Student: The target is a DUF503 domain-containing protein from Thermotogales.

Target sequence: MITVFVGVLHIKFRLFGVKSLKDKRSVIKNLISRISKDYNVSIIETDSTNSKNWASIGVAMVGKDRNHIDRIFDKIVDFVEYRMGLSVIDEEREVF

Starting minibinder: GEREREIALLREDIAREAARIAHILVLLPQYDRDIEETRAEIAEAVRSGASGERLRELRADLEFHEEAKRLHQDRHRRYRERKARHEAELAAA

Predicted starting complex, target first:
């Protein structure tokens, strides 16, 4: 039997300099688009609040190797934190 | 070979975890300062008779800073645990 793992990642992060909820949506759309370009993942905005100060995204992927999924998720967290300049406040993940 | 690739991946994991630990430790004093400053702002707002709306905003800011600090402390603990686990795997490799 071939085992397939499913990984889920949830990232909560702080937004800086966002002036409106329209600006927030643009930042999140750009973030999702850039991650989707580089990684074979399913990704959505998960925060339903009207805060301009923070947001969250949910990510899912399949893989044959738990460590590979974890390394991809680590790269996504690095991208959000260091390349996008967003402050990651929390991350939670699970691989099934 | 396969062992060498495994060792290289573990070293990358450890380096990434160390970098995140260092980053979190830089941020924690900033949250402490934000908490202290917001508490002082609330005290001044009370003394000066600020509106209920202004006080509500300041208290929400305080709650945000306190939550962010707590989450970063949890994140710090989790990365220290992950790093220790990978270091043990590397030592056994």
């Amino acid at each position: 039997m071939i085992t397939v793992f499913v990984g889920v990642l949830h990232i909560k992060f702080r937004l800086f300099g966002v002036k409106s909820l329209k600006d927030k949506r643009s930042v999140i759309k750009n973030l999702i688009s850039r991650i989707s370009k580089d990684y074979n993942v399913s990704i959505i905005e998960t925060d339903s609040t009207n805060s301009k100060n923070w947001a969250s995204i949910g990510v899912a992927m399949v893989g044959k190797d738990r460590n590979h999924i974890d390394r991809i998720f680590d790269k996504i967290v690095d991208f959000v934190e260091y390349r996008m300049g967003l402050s990651v406040i929390d991350e939670e993940r699970e691989v099934f | 070979g396969e062992r060498e690739r495994e060792i290289a991946l573990l070293r990358e994991d450890i380096a990434r975890e160390a970098a995140r630990i260092a980053h979190i430790l830089v941020l924690l004093p900033q949250y402490d300062r934000d908490i202290e400053e917001t508490r002082a702002e609330i005290a001044e707002a009370v003394r000066s008779g600020a509106s209920g709306e202004r006080l509500r905003e300041l208290r929400a800011d305080l709650e945000f800073h306190e939550e962010a600090k707590r989450l970063h402390q949890d994140r710090h603990r989790r990365y220290r645990e992950r790093k220790a686990r990978h270091e043990a795997e590397l030592a056994a490799a």

Tutor: Every structure and effect we discuss comes from computational prediction rather than measurement.

Student: What does the first trial, R20N in the binder, do to affinity?

Tutor: It reduces predicted affinity sharply. R20, on the binder's first helix, forms salt bridges with target D74 and D78, hydrogen-bonds to the D74 backbone and rests against V77. Asparagine is shorter and neutral, and no reliable complex emerges with it, suggesting that arginine anchors this acidic patch. The starting design remains the current lead.

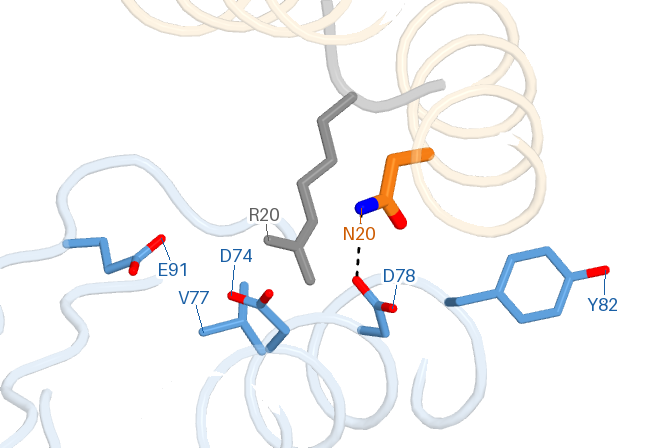
R20N near target D74, V77 and D78, with the old side chain gray, the new one orange and target residues blue. Only one of the repeated predictions is pictured each time, with dashes for its possible hydrogen bonds; only those that persist from model to model count as bonds in the text.

Student: Does the H23Q variant bind more tightly than the current lead?

Tutor: No, predicted binding is weaker. H23, also on the first helix, lies against target E81 and Y82, while glutamine keeps only Y82. The flat ring may cover that pair better, so histidine stays.

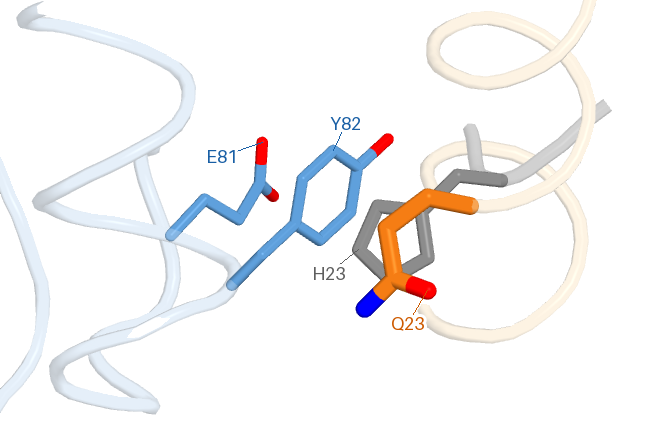
H23Q with target E81 and Y82.

Student: Does L71M hold onto the target as well as before?

Tutor: No, it is predicted to hold less well. On the binder's second helix, both leucine and methionine touch target I89 and D90. Elsewhere, though, binder R20 loses some contact with target D74 and picks up Y82. The more flexible methionine may seat the binder differently, and leucine stays.

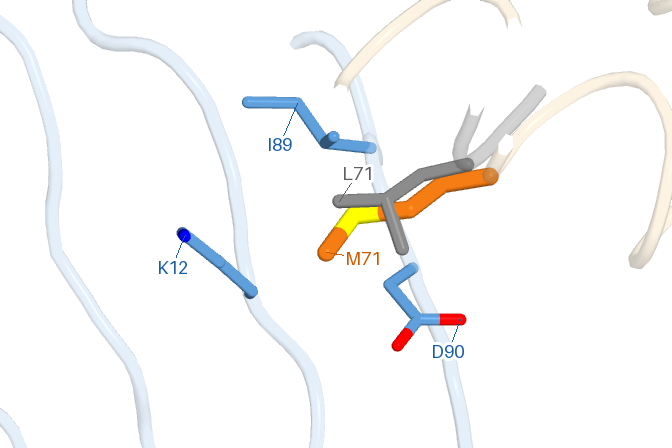
L71M with target K12, I89 and D90.

Student: What would you expect from R75N?

Tutor: Expect much weaker binding. From the second helix, R75 forms salt bridges with target E81 and E91 and leans on V88. With asparagine, the complex cannot be modelled with confidence. A short, neutral side chain presumably cannot tie those glutamates together, so the swap is dropped.

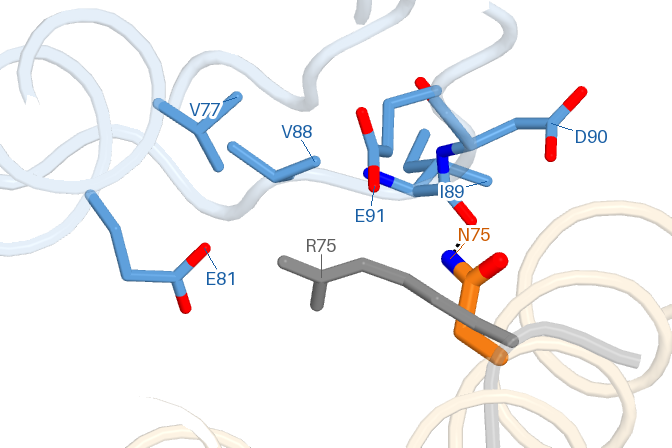
R75N near target E81, V88 and E91.

Student: I'm thinking about R78Y. Is it worth it?

Tutor: Probably, yes: a gain in binding is predicted. R78, on the second helix, has a salt bridge with target D90 and a hydrogen bond to the E91 backbone. Tyrosine gives up both and only grazes E91 and R93. The contacts don't explain the gain, though removing a positive charge near target R93 might help. This becomes the current lead.

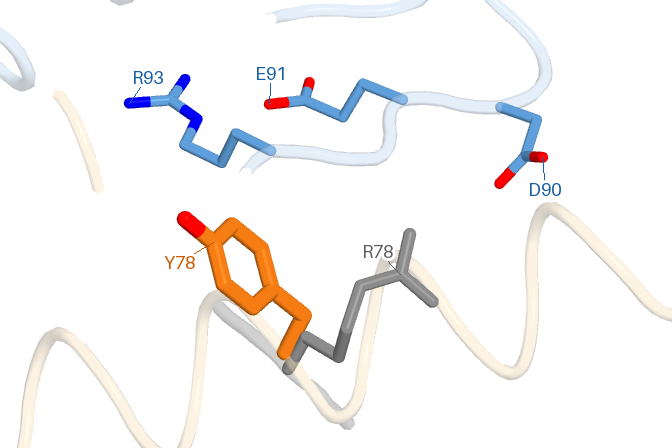
R78Y with target D90, E91 and R93.

Student: Tell me plainly whether R16H helps or harms.

Tutor: Neither, really, in the prediction. R16, on the first helix, touches target D74 and forms a salt bridge with D78. Histidine hydrogen-bonds to D74 instead, and the binder shifts. Binder R20 loses its D74 salt bridge, while binder Y78 gains a hydrogen bond to target D70. These changes may cancel out, and R16 stays.

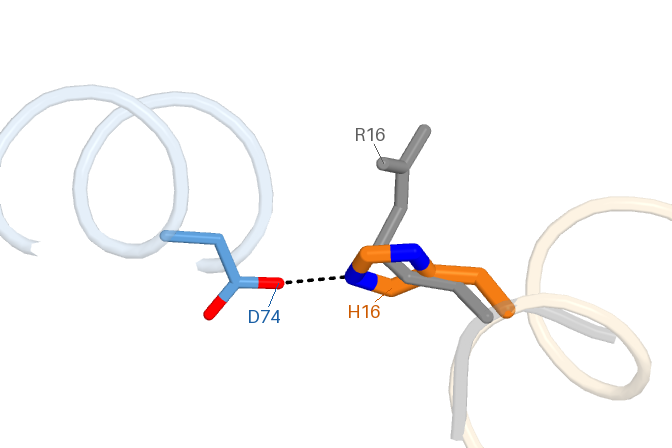
R16H beside target D74, with the old binder laid onto the new pose.

Student: What does H65F do to affinity?

Tutor: It lowers predicted affinity greatly. H65, on the second helix, only brushes target R14, yet phenylalanine leaves no trustworthy model of the complex. So faint a contact doesn't explain so large a drop. The current lead is unchanged.

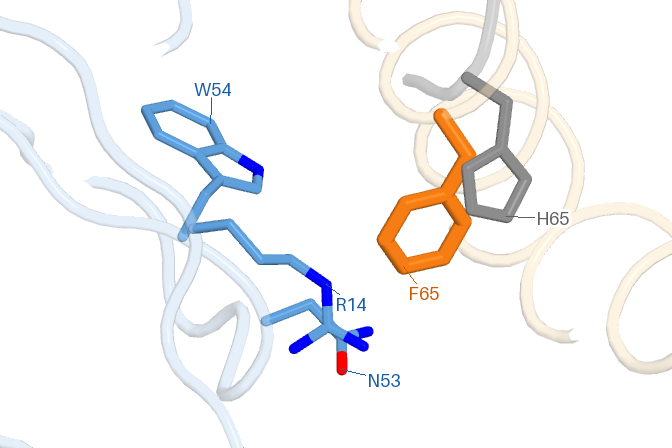
H65F near target R14, N53 and W54.

Student: Does the H72V variant bind more tightly than the current lead?

Tutor: Yes, it is predicted to. H72, on the second helix, hydrogen-bonds to the backbone of target V88 and touches I89. Valine keeps just the I89 contact, while binder Y31 now reaches target S87 and I89. A compact, nonpolar side chain may suit this hydrophobic spot on the strand. H72V joins R78Y in the current lead.

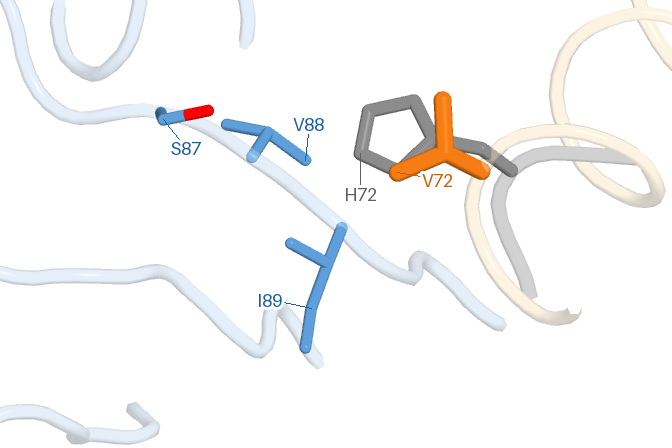
H72V with target S87, V88 and I89.

Student: With V72 in place, does H65F hold on as well as the current lead?

Tutor: Yes, and even better, according to the prediction. Where histidine hardly meets target R14, phenylalanine lies against it, an arrangement that suits an aromatic ring and an arginine. Binder F64 gains contact with target I89, while binder Y31 loses its hold on S87 and I89. Only H72V separates this from the earlier H65F trial, so the effect appears to depend on position 72. F65 is carried forward.

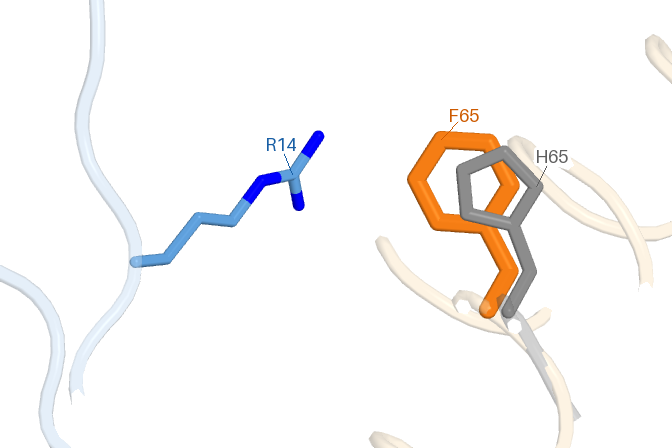
H65F with target R14.

Student: What would you expect from Y31F?

Tutor: Expect weaker binding. Y31, on the first helix, now just skims target R14 and I89. Phenylalanine lacks the hydroxyl and settles against R14. No firm contact is lost, so the reason for the decline is unclear. Tyrosine stays.

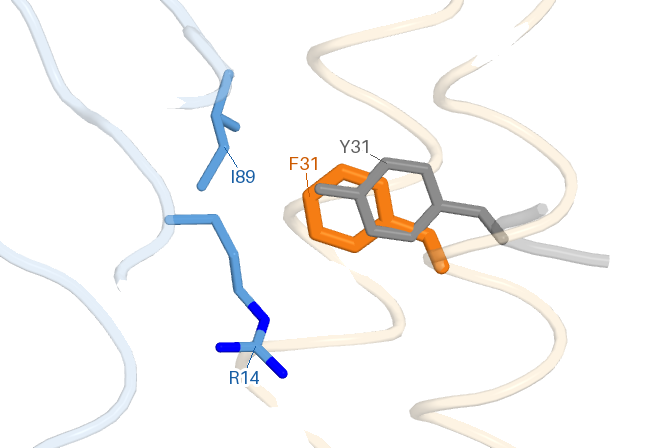
Y31F with target R14 and I89.

Student: Is R20N worth another try on the current lead?

Tutor: Probably not; binding is again predicted to fall steeply. This time there is a structure to read. Asparagine hydrogen-bonds to target D78, but arginine's salt bridges with D74 and D78 and its V77 contact are gone. Binder Y79 also loses its hydrogen bond to target E91. A neutral hydrogen bond seems a poor substitute for charge pairing here, and R20 stays.

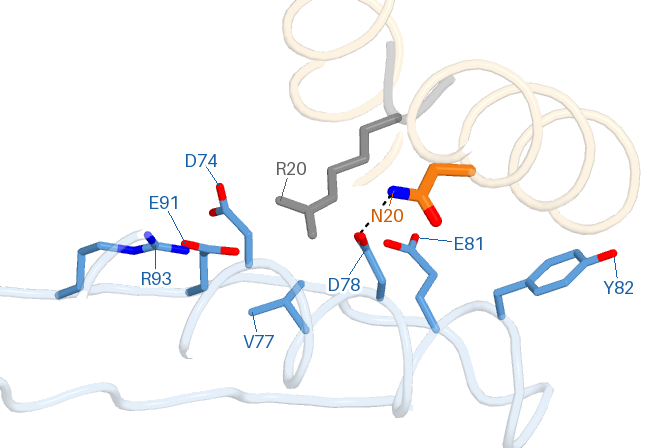
R20N near target D74, V77, D78 and E91.

Student: Does R16N help or harm?

Tutor: It harms predicted binding. Arginine's contacts with target D74 and D78 disappear, and asparagine makes no lasting contact in their place. Since histidine reached D74 and was tolerated, position 16 seems to need some grip on these aspartates, though not necessarily a salt bridge. We keep R16.

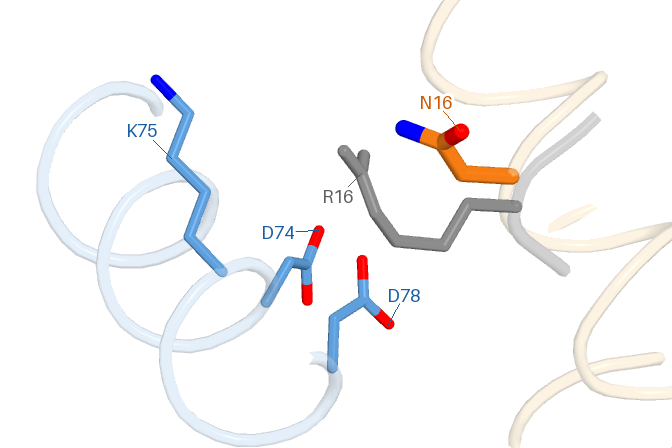
R16N near target D74, K75 and D78.

Student: What does R20S do to affinity?

Tutor: It cuts predicted affinity heavily. Little serine only grazes target Y82, giving up everything arginine does with D74, V77 and D78. It probably lacks both the reach and the charge for this site, so it is set aside.

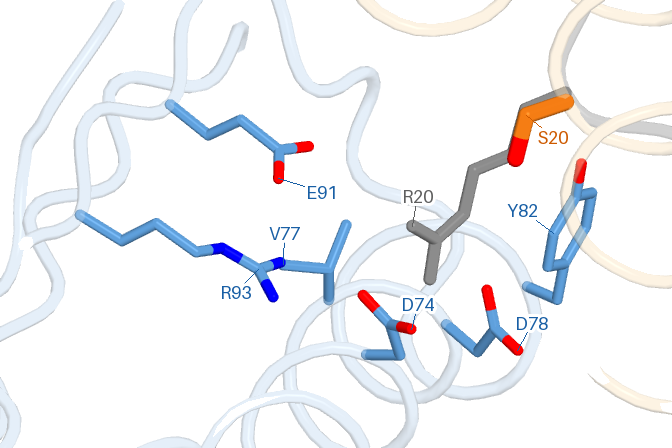
R20S near target D74, V77, D78 and Y82.

Student: Does R20Y bind more tightly than the current lead?

Tutor: No, predicted binding is far weaker. Tyrosine does reach the target, hydrogen-bonding to the backbone of D74 and D78 and touching D78 and Y82. But arginine's salt bridges vanish, as does the one from binder R16 to target D78. Together with asparagine and serine, this suggests that size and hydrogen bonds cannot replace the positive charge. R20 stays.

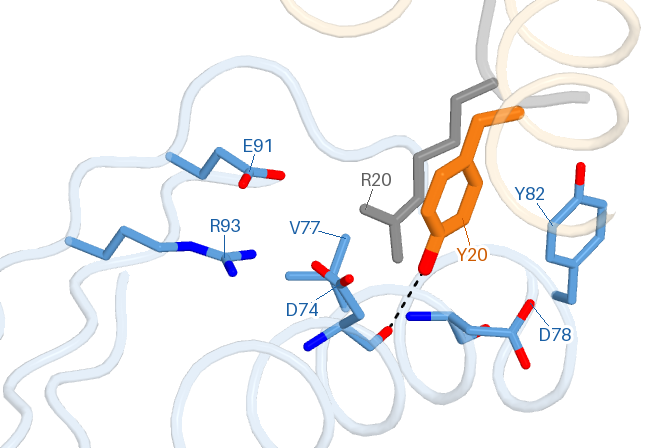
R20Y near target D74, V77, D78 and Y82.

Student: Does Y78W hold on as well as before?

Tutor: Yes, about as well, by prediction. Tyrosine lightly touches target E91 and R93, whereas the larger tryptophan rests against R93. The closer contact brings no clear benefit, so either ring seems acceptable. The current lead keeps tyrosine.

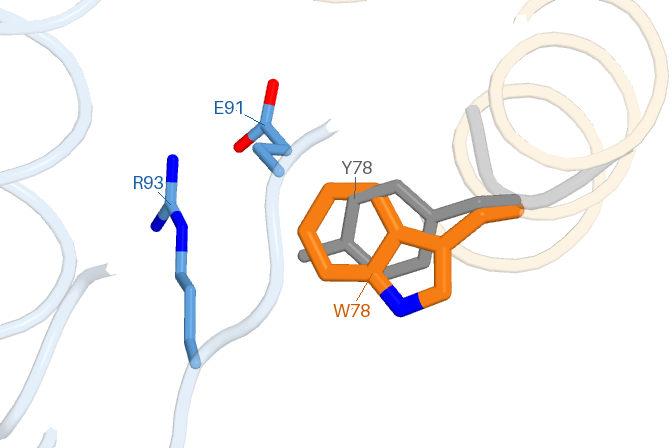
Y78W with target E91 and R93.

Student: What would you expect from R75H?

Tutor: Expect weaker binding. Histidine touches and hydrogen-bonds to target E91, but loses arginine's salt bridges with E81 and E91 and its V88 contact. Being shorter and mostly uncharged, it apparently serves only one glutamate. R75 stays.

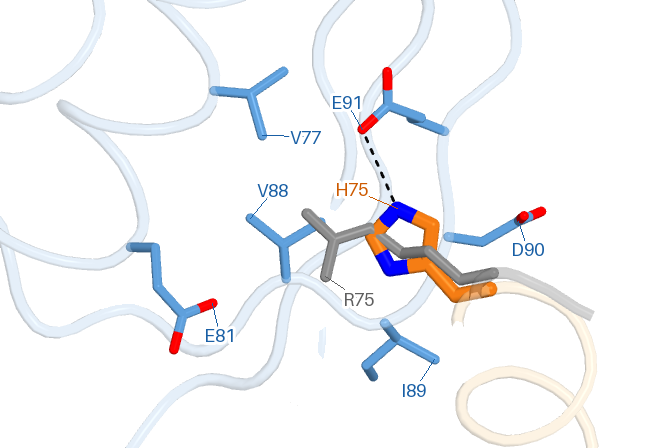
R75H near target E81, V88 and E91.

Student: And R75S, is that worth it?

Tutor: Probably not, as binding is predicted to fall. Serine scarcely reaches target E91 and loses arginine's hold on E81 and V88. Binder R20 now pairs with target E81, at the cost of its D74 and V77 contacts. That may partly compensate, though why serine suffers less than asparagine did in an earlier design remains uncertain. The swap is dropped.

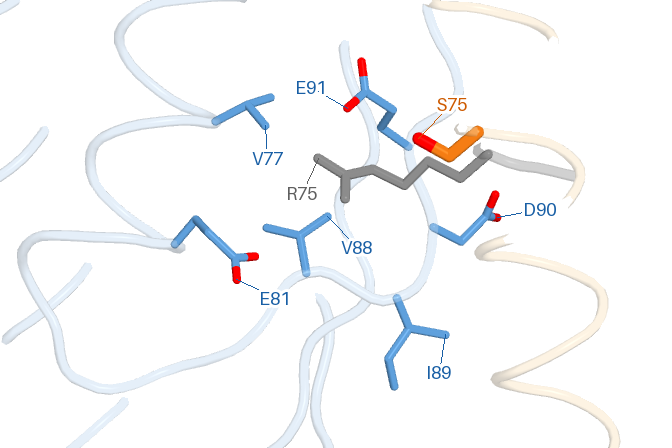
R75S near target E81, V88 and E91.

Student: Which design comes out best overall?

Tutor: The one carrying R78Y, H72V and H65F, which is predicted to bind far better than the start.

Final design: GEREREIALLREDIAREAARIAHILVLLPQYDRDIEETRAEIAEAVRSGASGERLRELRADLEFFEEAKRLVQDRHRYYRERKARHEAELAAA

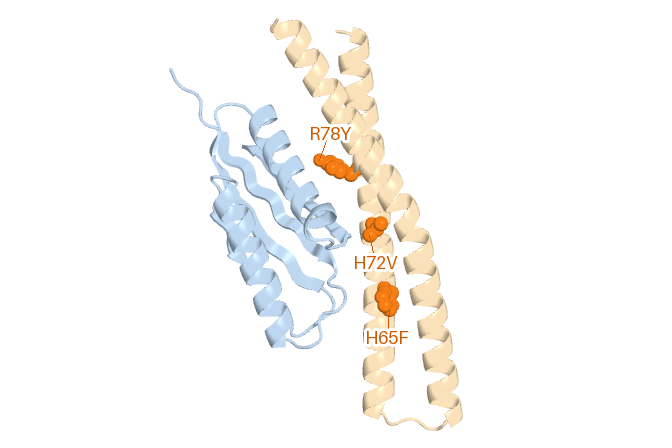
The final complex, with the target pale blue, the binder pale orange and the side chains that differ from the start as orange spheres.

Student: So what does this target want from a binder?

Tutor: The predictions favor long, positive side chains facing its acidic residues: binder R20 against target D74 and D78, and binder R75 between target E81 and E91. Every replacement tried at either position lowers predicted binding. Binder R16 supports the aspartate patch, with histidine tolerated, and H23 suits target E81 and Y82. Binder D13, D34 and R82 add salt bridges with target R71, R14 and D74 respectively, and binder Y79 hydrogen-bonds to E91, though these positions are untested.

Around target I89, the predictions favor nonpolar side chains, supplied by binder F64, A68, L71 and V72. They also favor an aromatic ring at binder position 78, near target R93, and phenylalanine at 65 against target R14, the latter only with V72 present. They argue against giving up R20 or R75, and against asparagine at 16, glutamine at 23, phenylalanine at 31 and methionine at 71.